Nanobody mutants against a YolD-like protein from Kurthia

A lysine stood out at the binding site on the target, a YolD-like family protein from Kurthia. It projected from a helix, placing a positive charge beside a patch of hydrophobic side chains. All structures and outcomes described here were computed predictions, and none was measured in an experiment.

Target sequence: MKEKCFDIAFTEEEVKEFLDLMDMEPKNNRQLPHMFPMIACKFAQELYIWSSPPILRKQNCIMYETMYVNHVYHVKIYITNPIKKRHIMYVQQIIKIYDEEKCLFEGESDLIWNDISSL

Starting nanobody: QWQLVESGGGLVQAGGSLRLSCTASGFLFRFSDFGWYRQTAGNEREWVAFIAPGGGTNYADSVKGRFTISRDNAKNTVYLQMNSLKPEDTAVYYCAADGVFSPTLPLYWGQGTPVTVSS

Structure prediction before any mutation:
Amino acid sequence: MKEKCFDIAFTEEEVKEFLDLMDMEPKNNRQLPHMFPMIACKFAQELYIWSSPPILRKQNCIMYETMYVNHVYHVKIYITNPIKKRHIMYVQQIIKIYDEEKCLFEGESDLIWNDISSL
Amino acid sequence: QWQLVESGGGLVQAGGSLRLSCTASGFLFRFSDFGWYRQTAGNEREWVAFIAPGGGTNYADSVKGRFTISRDNAKNTVYLQMNSLKPEDTAVYYCAADGVFSPTLPLYWGQGTPVTVSS
Repeated sequence: MKEKCFDIAFTEEEVKEFLDLMDMEPKNNRQLPHMFPMIACKFAQELYIWSSPPILRKQNCIMYETMYVNHVYHVKIYITNPIKKRHIMYVQQIIKIYDEEKCLFEGESDLIWNDISSL
Repeated sequence: QWQLVESGGGLVQAGGSLRLSCTASGFLFRFSDFGWYRQTAGNEREWVAFIAPGGGTNYADSVKGRFTISRDNAKNTVYLQMNSLKPEDTAVYYCAADGVFSPTLPLYWGQGTPVTVSS
């Protein structure tokens, strides 16, 4: 199973930029919005070799506990159940985010792309 | 609010080098994918190079080994180092970016910077 692990912290400015991008009013800039941690998936691109950007078909996430700006979290991203049909790859990408050893956030994305490179 | 500004183009002799810069504002820069494209009169824009948030890169075959894309997240700037330039590299070069959660790429374009390579 191919995975990527890294540490990340998010800033108040990044939360503000995200809310502006999503045309949303800020409630508390010190707390991360519910879907915001999914943005860390942008750092998982090395798990794939692709000739085109993937297409997101479905995405879910759960924030089990409030997450905060300027706090360092540990991120694990991995691929499950890869299926290849001709030149189309189907995968489920899982993200889990931890504070020390406690999982605070989980997300899943169903992705497809035109790439024959092995995982 | 959303701006990409290219610079660094000009006239150069074949075999020479140029470094293009693209400064971005109004983006979640460190989470965004960036690319360089080029266009000659009467033709569609041609993809040249791509860089992901995690630093992964890819290049068109015509420039591989001669061009290098890089990014400086602290300066919100993407670079294209162009070495061993050929007259066929003459074009207007455009910086492009996607939206962070966008399914379509690229969504945003700079105004372009012209590059002329003389023999």

Numbering ran sequentially along each chain, without an antibody scheme, making that lysine Lys42. Each binder mutant was built on and compared with the baseline, the best design so far.

The sequence containing Arg30 to Tyr and Phe31 to Val, both in CDR1, was predicted to bind far more loosely. Arg30 had made a salt bridge with target Glu14 and a hydrogen bond to the Ala9 backbone, while Phe31 lay against target Ile8, Phe10, Glu14, Ile39 and Phe43. The mutant could not be placed reliably. Losing the charge, the ring or both may have been responsible, and the starting design remained the baseline.

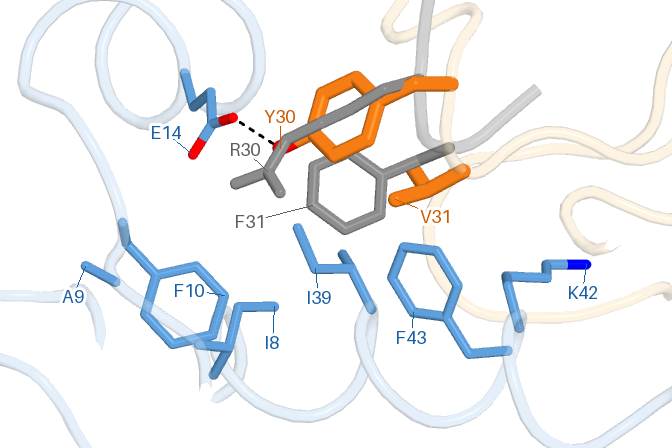
Arg30 to Tyr and Phe31 to Val, old side chains gray and new ones orange, with target Ala9, Phe10, Glu14 and Phe43 in blue. Each close-up shows one of several predicted models, with close polar atoms joined by dashes; only those that persist from model to model count as bonds in the text.

Predicted binding rose with Asp33 to Asn in CDR1. The aspartate had formed a salt bridge with target Lys42 and a hydrogen bond to Gln45, whereas asparagine simply rested against Gln45. Target Lys42 gained hydrogen bonds with the backbone of binder Phe31, Gly99 and Val100, suggesting that removing the charge let it settle between the loops. This mutant became the baseline.

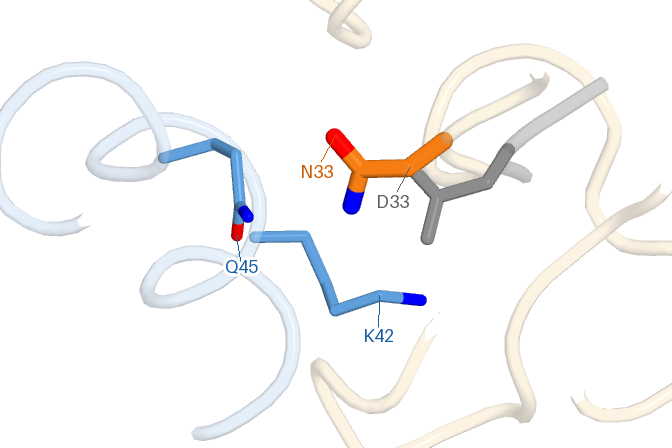
Asp33 to Asn, with target Lys42 and Gln45.

For Leu28 to Ile in CDR1 with Thr104 to Gly in CDR3, the computed binding call was an improvement. Isoleucine kept leucine's contacts with target Glu17, Phe18, Leu21 and Ile39 and also reached Glu14. Glycine gave up threonine's hydrogen bond to the target Pro54 backbone, while binder Arg30 and Phe31 both gained packing on target Ile8. A closer CDR1 fit or a less crowded CDR3 could have helped, and the two mutations were carried forward together.

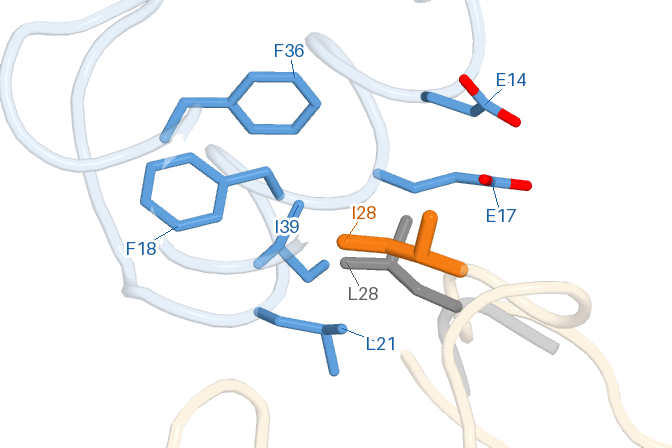
Leu28 to Ile, with target Glu14, Glu17, Phe18, Leu21 and Ile39.

The sequence containing Ala52 to Tyr in CDR2 was predicted to bind about as tightly as the baseline. Alanine had made no consistent contact, and tyrosine reached target Gln45 and Glu46. Laying a ring on these polar side chains apparently brought little net benefit, so Ala52 stayed.

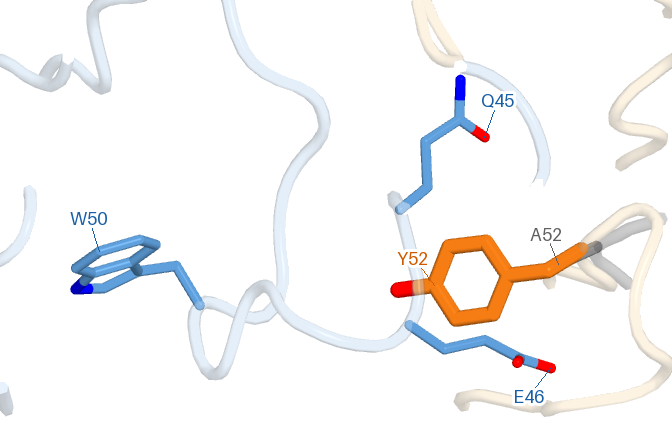
Ala52 to Tyr, with target Gln45, Glu46 and Trp50.

Modelled binding dropped sharply with Pro53 to Tyr in CDR2. Proline had sat against target Lys42 and Phe43, but tyrosine touched only Phe43. Binder Ile28 also lost target Ile39, and binder Phe31 lost target Ala40, as though the larger, less constrained residue had disturbed neighbouring CDR1. Proline was retained.

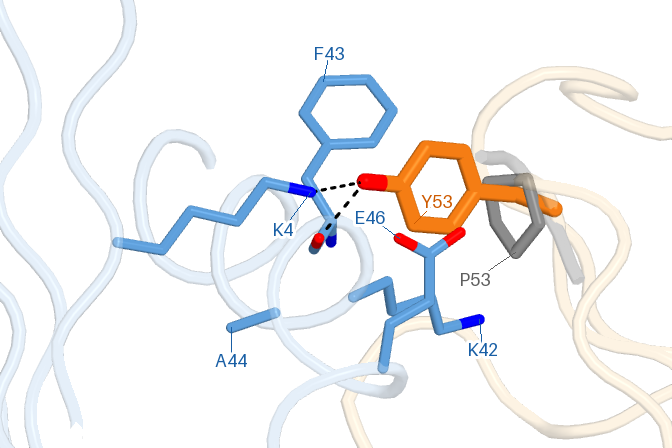
Pro53 to Tyr, with target Lys42, Phe43 and Glu46.

For Gly56 to Lys in CDR2, the prediction was stronger binding than the baseline. Where glycine had no lasting contact, lysine lay along target Glu46 and hydrogen-bonded to the Tyr48 backbone. Its reach and positive charge probably suited this acidic edge of the site. The backbone of binder Pro103 also gained a hydrogen bond to target Gln45, and Lys56 joined the baseline.

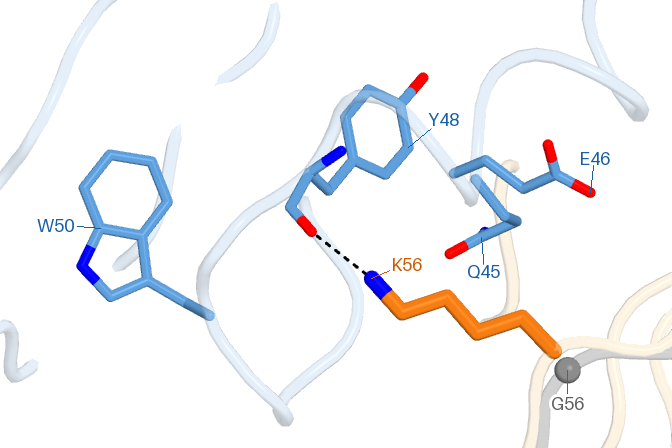
Gly56 to Lys, with target Gln45, Glu46 and Tyr48.

The sequence containing Ser102 to Glu in CDR3 bound with essentially unchanged predicted tightness. Serine had only grazed target Lys42, and glutamate hydrogen-bonded to it through the binder backbone, without a salt bridge. Binder Phe50 and Phe101 lost contact with target Gln45 and Gln59, respectively, perhaps offsetting the new bond. The mutation was not kept.

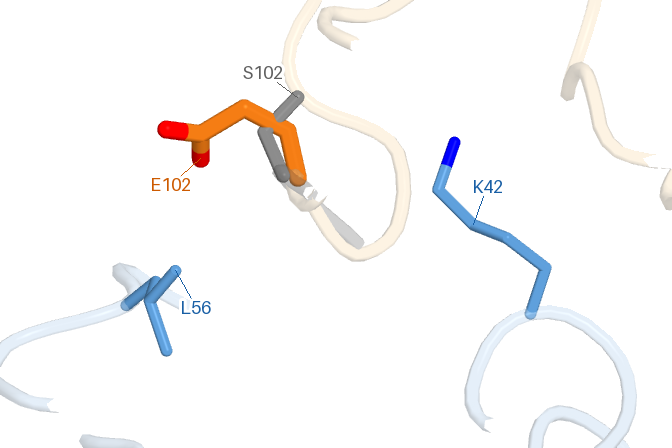
Ser102 to Glu, with target Lys42 and Leu56.

Given Lys56 to Asn in CDR2 and Pro103 to Met in CDR3, predicted binding fell steeply. Asparagine hydrogen-bonded to target Glu46 but lost the bond to Tyr48. Methionine packed against target Cys41, Gln45 and Leu111, replacing proline's contacts with Pro54 and Leu56 and its backbone bond to Gln45. Binder Phe31 also came away from target Lys42, suggesting a wider shift. Neither mutation could be blamed alone, and both were dropped.

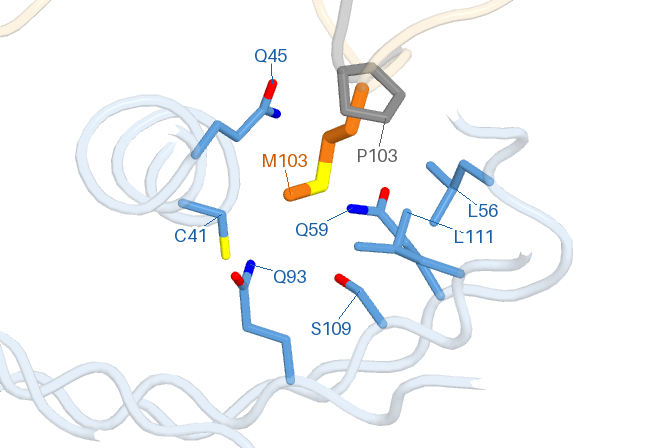
Pro103 to Met, with target Cys41, Gln45, Leu56 and Leu111.

For Phe31 to Lys in CDR1, the computed call was much weaker binding. The ring had touched target Ile8, Phe10, Ile39, Ala40, Lys42 and Phe43, and the mutant had no dependable bound arrangement. A flexible, charged chain was probably a poor substitute in this largely hydrophobic pocket, especially beside the target's own lysine. Phe31 stayed.

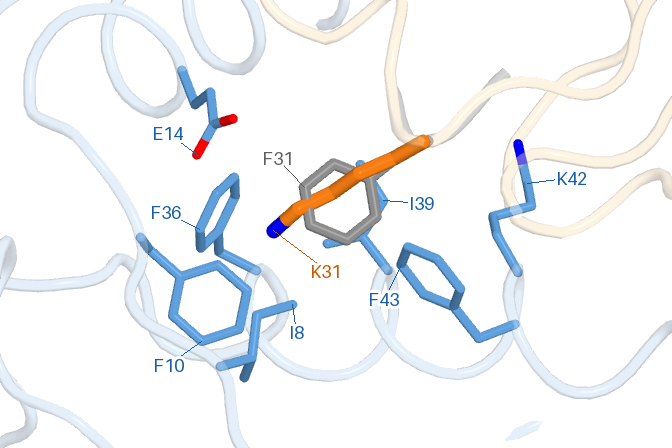
Phe31 to Lys laid onto the earlier design's pose, with target Ile8, Phe10, Ile39, Lys42 and Phe43.

The sequence containing Asn58 to Met in CDR2 was expected to bind with about the same tightness. A glancing contact with target Ser51 became firmer packing, but a small polar loop residue presumably offered methionine little hydrophobic surface to bury. The baseline kept Asn58.

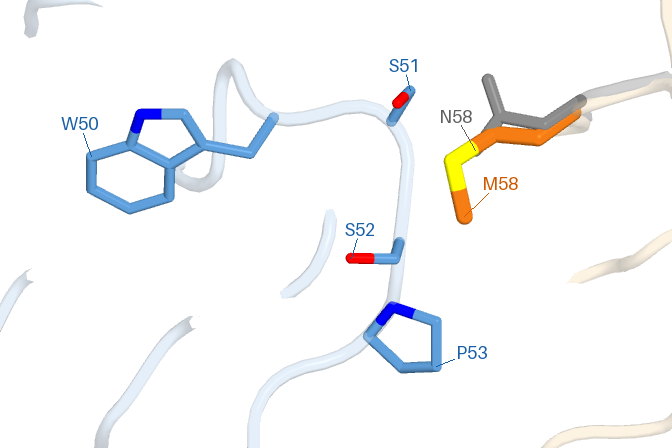
Asn58 to Met, with target Trp50, Ser51 and Pro53.

Computed binding dropped with Pro103 to Ile in CDR3. Isoleucine met target Leu111, giving up the packing on Pro54 and Leu56 and the backbone bond to Gln45. As in the methionine-containing mutant, binder Phe31 lost its hold on target Lys42. Proline seemed to supply a loop shape that hydrophobicity alone could not replace, and it was retained.

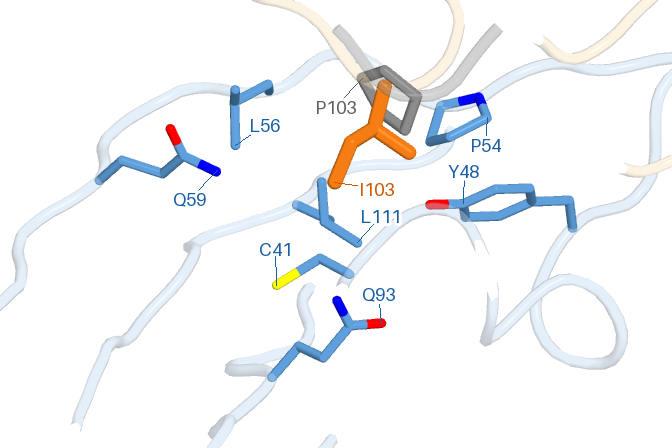
Pro103 to Ile, with target Pro54, Leu56 and Leu111.

For Gly104 to Met in CDR3, the prediction was weakened binding. Glycine had only brushed target Gln45 and Pro53, and methionine made equally faint contact with target Pro53 and Pro54. Meanwhile, binder Pro103 lost its bond to target Gln45, and binder Phe101 left target Gln59. The side chain apparently disturbed the loop for little return, so glycine stayed.

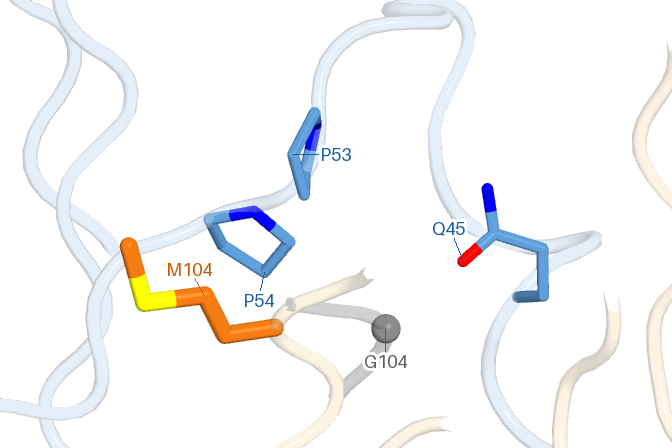
Gly104 to Met, with target Gln45, Pro53 and Pro54.

The sequence containing Phe27 to Met in CDR1 and Pro53 to Val in CDR2 was predicted to bind much more loosely. Local contacts did not explain this, since position 27 hardly met the target in either form and valine kept proline's contacts with target Lys42 and Phe43. Losses elsewhere, including the bond from binder Lys56 to target Tyr48, hinted at altered loop shapes. Neither mutation was kept.

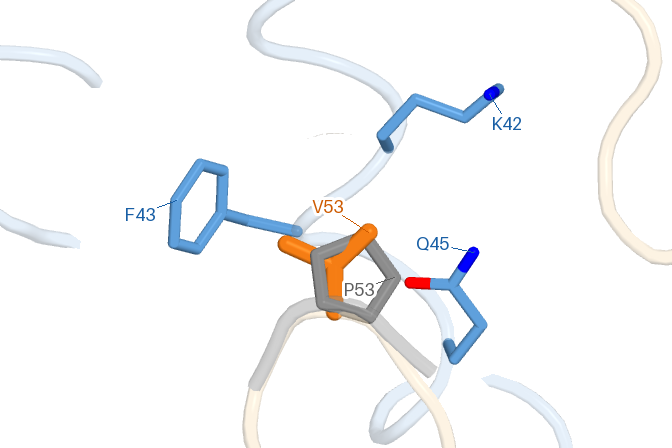
Pro53 to Val, with target Lys42, Phe43 and Gln45.

Given Ile28 to Glu in CDR1 and Ser102 to Trp in CDR3, predicted binding fell far below the baseline. No trustworthy pose emerged. Glutamate put a negative charge where isoleucine had covered target Phe18, Leu21 and Ile39, beside the acidic Glu14 and Glu17. Tryptophan added bulk where serine had just reached target Lys42. Either could have been harmful, and the pair was set aside.

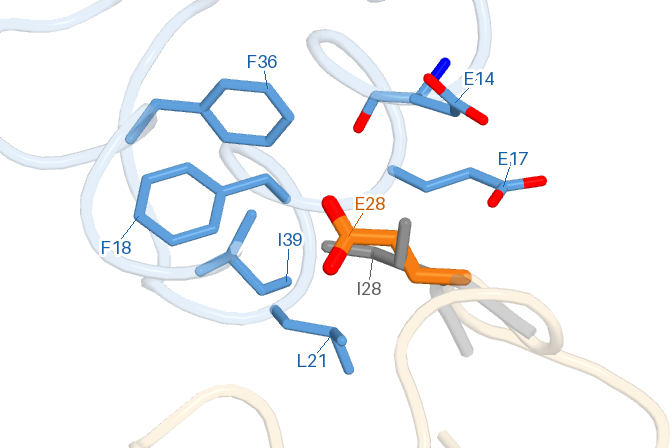
Ile28 to Glu, with target Glu14, Glu17, Phe18 and Ile39.

For Ile28 to Lys alone, the computed call was greatly weakened binding. Lysine kept contact with target Glu14 but lost Glu17, Phe18, Leu21 and Ile39, and binder Val100 also left target Ile39. A charge complementary to the nearby glutamates apparently could not make up for uncovering the hydrophobic patch. Ile28 stayed.

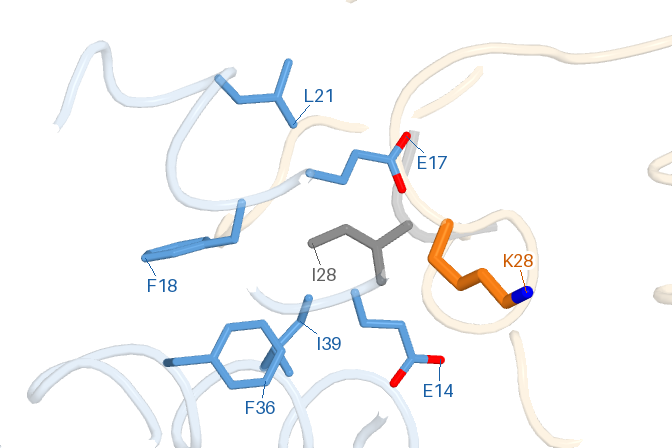
Ile28 to Lys, with target Glu14, Glu17, Phe18 and Leu21.

The sequence containing Gly104 to Tyr in CDR3 was modelled as binding far more loosely. Unlike glycine, tyrosine hydrogen-bonded to target Gln45 and packed against target Pro53 and Pro54. However, the CDR3 contacts lost with methionine here were lost again, along with the packing of binder Phe31 on target Lys42. Accommodating the ring probably cost more than its contacts returned, and glycine was retained.

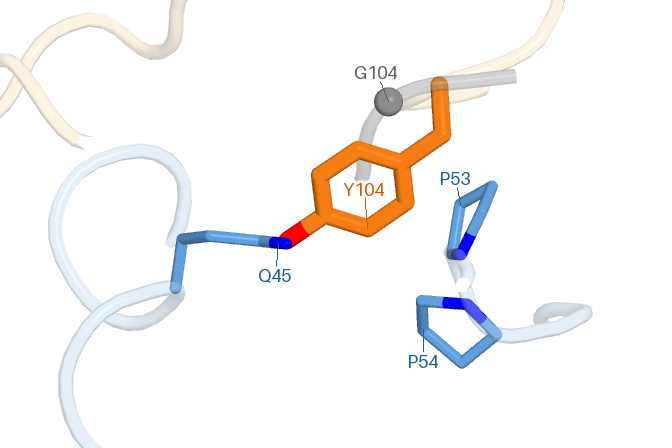
Gly104 to Tyr, with target Gln45, Pro53 and Pro54.

With Ile28 to His and Asn33 to His, both in CDR1, predicted binding dropped heavily. His28 hydrogen-bonded to the backbone of target Glu14 and Phe18 but lost Leu21. His33 pressed against target Lys42 and bonded to Gln45, both of which asparagine had only skimmed. Polarity at the first position or crowding at the second may have outweighed these bonds. The baseline was unchanged.

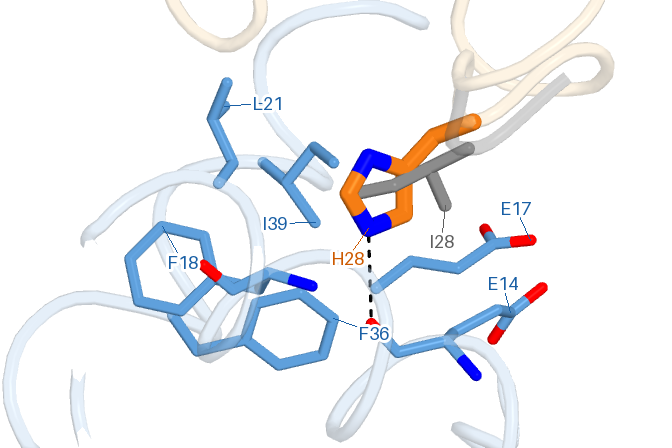
Ile28 to His, with target Glu14, Phe18, Leu21 and Ile39.

For Ser32 to Lys in CDR1 with Ser102 to Arg in CDR3, the prediction was far weaker binding. Both serines had lightly touched target Lys42, and the mutant's position on the target was too uncertain to assign contacts. Two long, positive side chains could have repelled or crowded that lysine, though their effects were not separated. Both serines stayed.

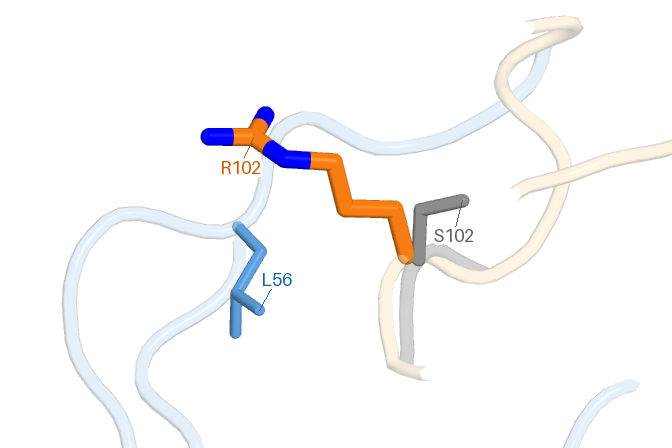
Ser102 to Arg, with target Leu56.

The sequence containing Asn33 to Pro in CDR1 was predicted to bind much more loosely. Proline made fuller contact with target Lys42 and Gln45 than asparagine had, but binder Phe31 lost both its backbone bond and its packing with Lys42. Proline restricts the backbone and lacks an amide hydrogen, so it may have reshaped the loop. Asn33 was retained.

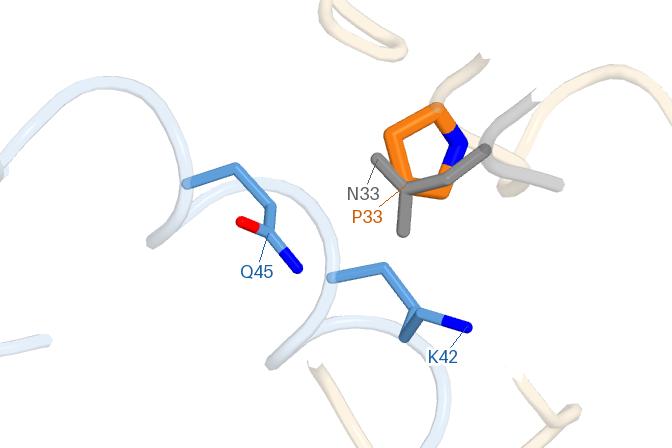
Asn33 to Pro, with target Lys42 and Gln45.

The best design overall combined Leu28 to Ile, Asp33 to Asn, Gly56 to Lys and Thr104 to Gly. Its predicted binding ranked far above that of the start, and its interface was modelled with confidence.

Final nanobody: QWQLVESGGGLVQAGGSLRLSCTASGFIFRFSNFGWYRQTAGNEREWVAFIAPGGKTNYADSVKGRFTISRDNAKNTVYLQMNSLKPEDTAVYYCAADGVFSPGLPLYWGQGTPVTVSS

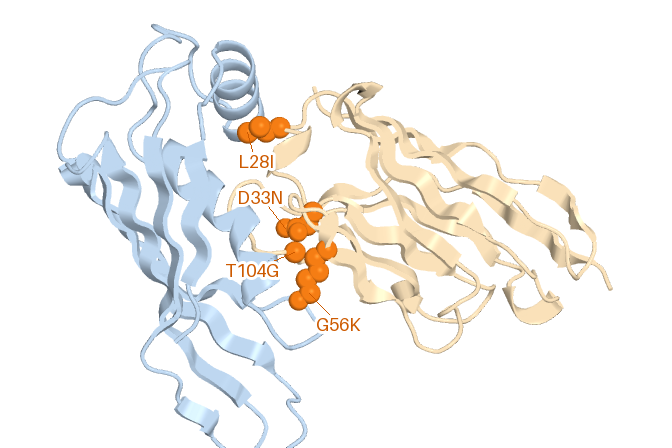
The whole final complex, target pale blue and binder pale orange, with side chains that differ from the start as orange spheres.

Taken together, the predictions favored a binder that covered the target's hydrophobic patch and surrounded its Lys42. Binder position 28 suited an aliphatic side chain against target Phe18, Leu21 and Ile39, and position 31 an aromatic ring beside target Phe10 and Phe43, with binder Val100 and Phe101 extending the cover. Target Lys42 was held by a salt bridge from binder Asp98 and by the backbone at binder positions 31, 99 and 100, with a neutral asparagine preferred at 33. At the edges, the positive binder residues Arg30 and Lys56 met target Glu14 and Glu46.

The predictions also favored prolines at binder positions 53 and 103 and glycine at 104, probably for their effect on loop shape, while the larger residues tried at 52 and 58 made little difference. They argued against charge at 28 or 31, proline at 33, bulk at 53 or 104 and, less certainly, added positive charge near target Lys42. New side-chain contacts generally failed to improve predicted binding when established contacts elsewhere were lost with them.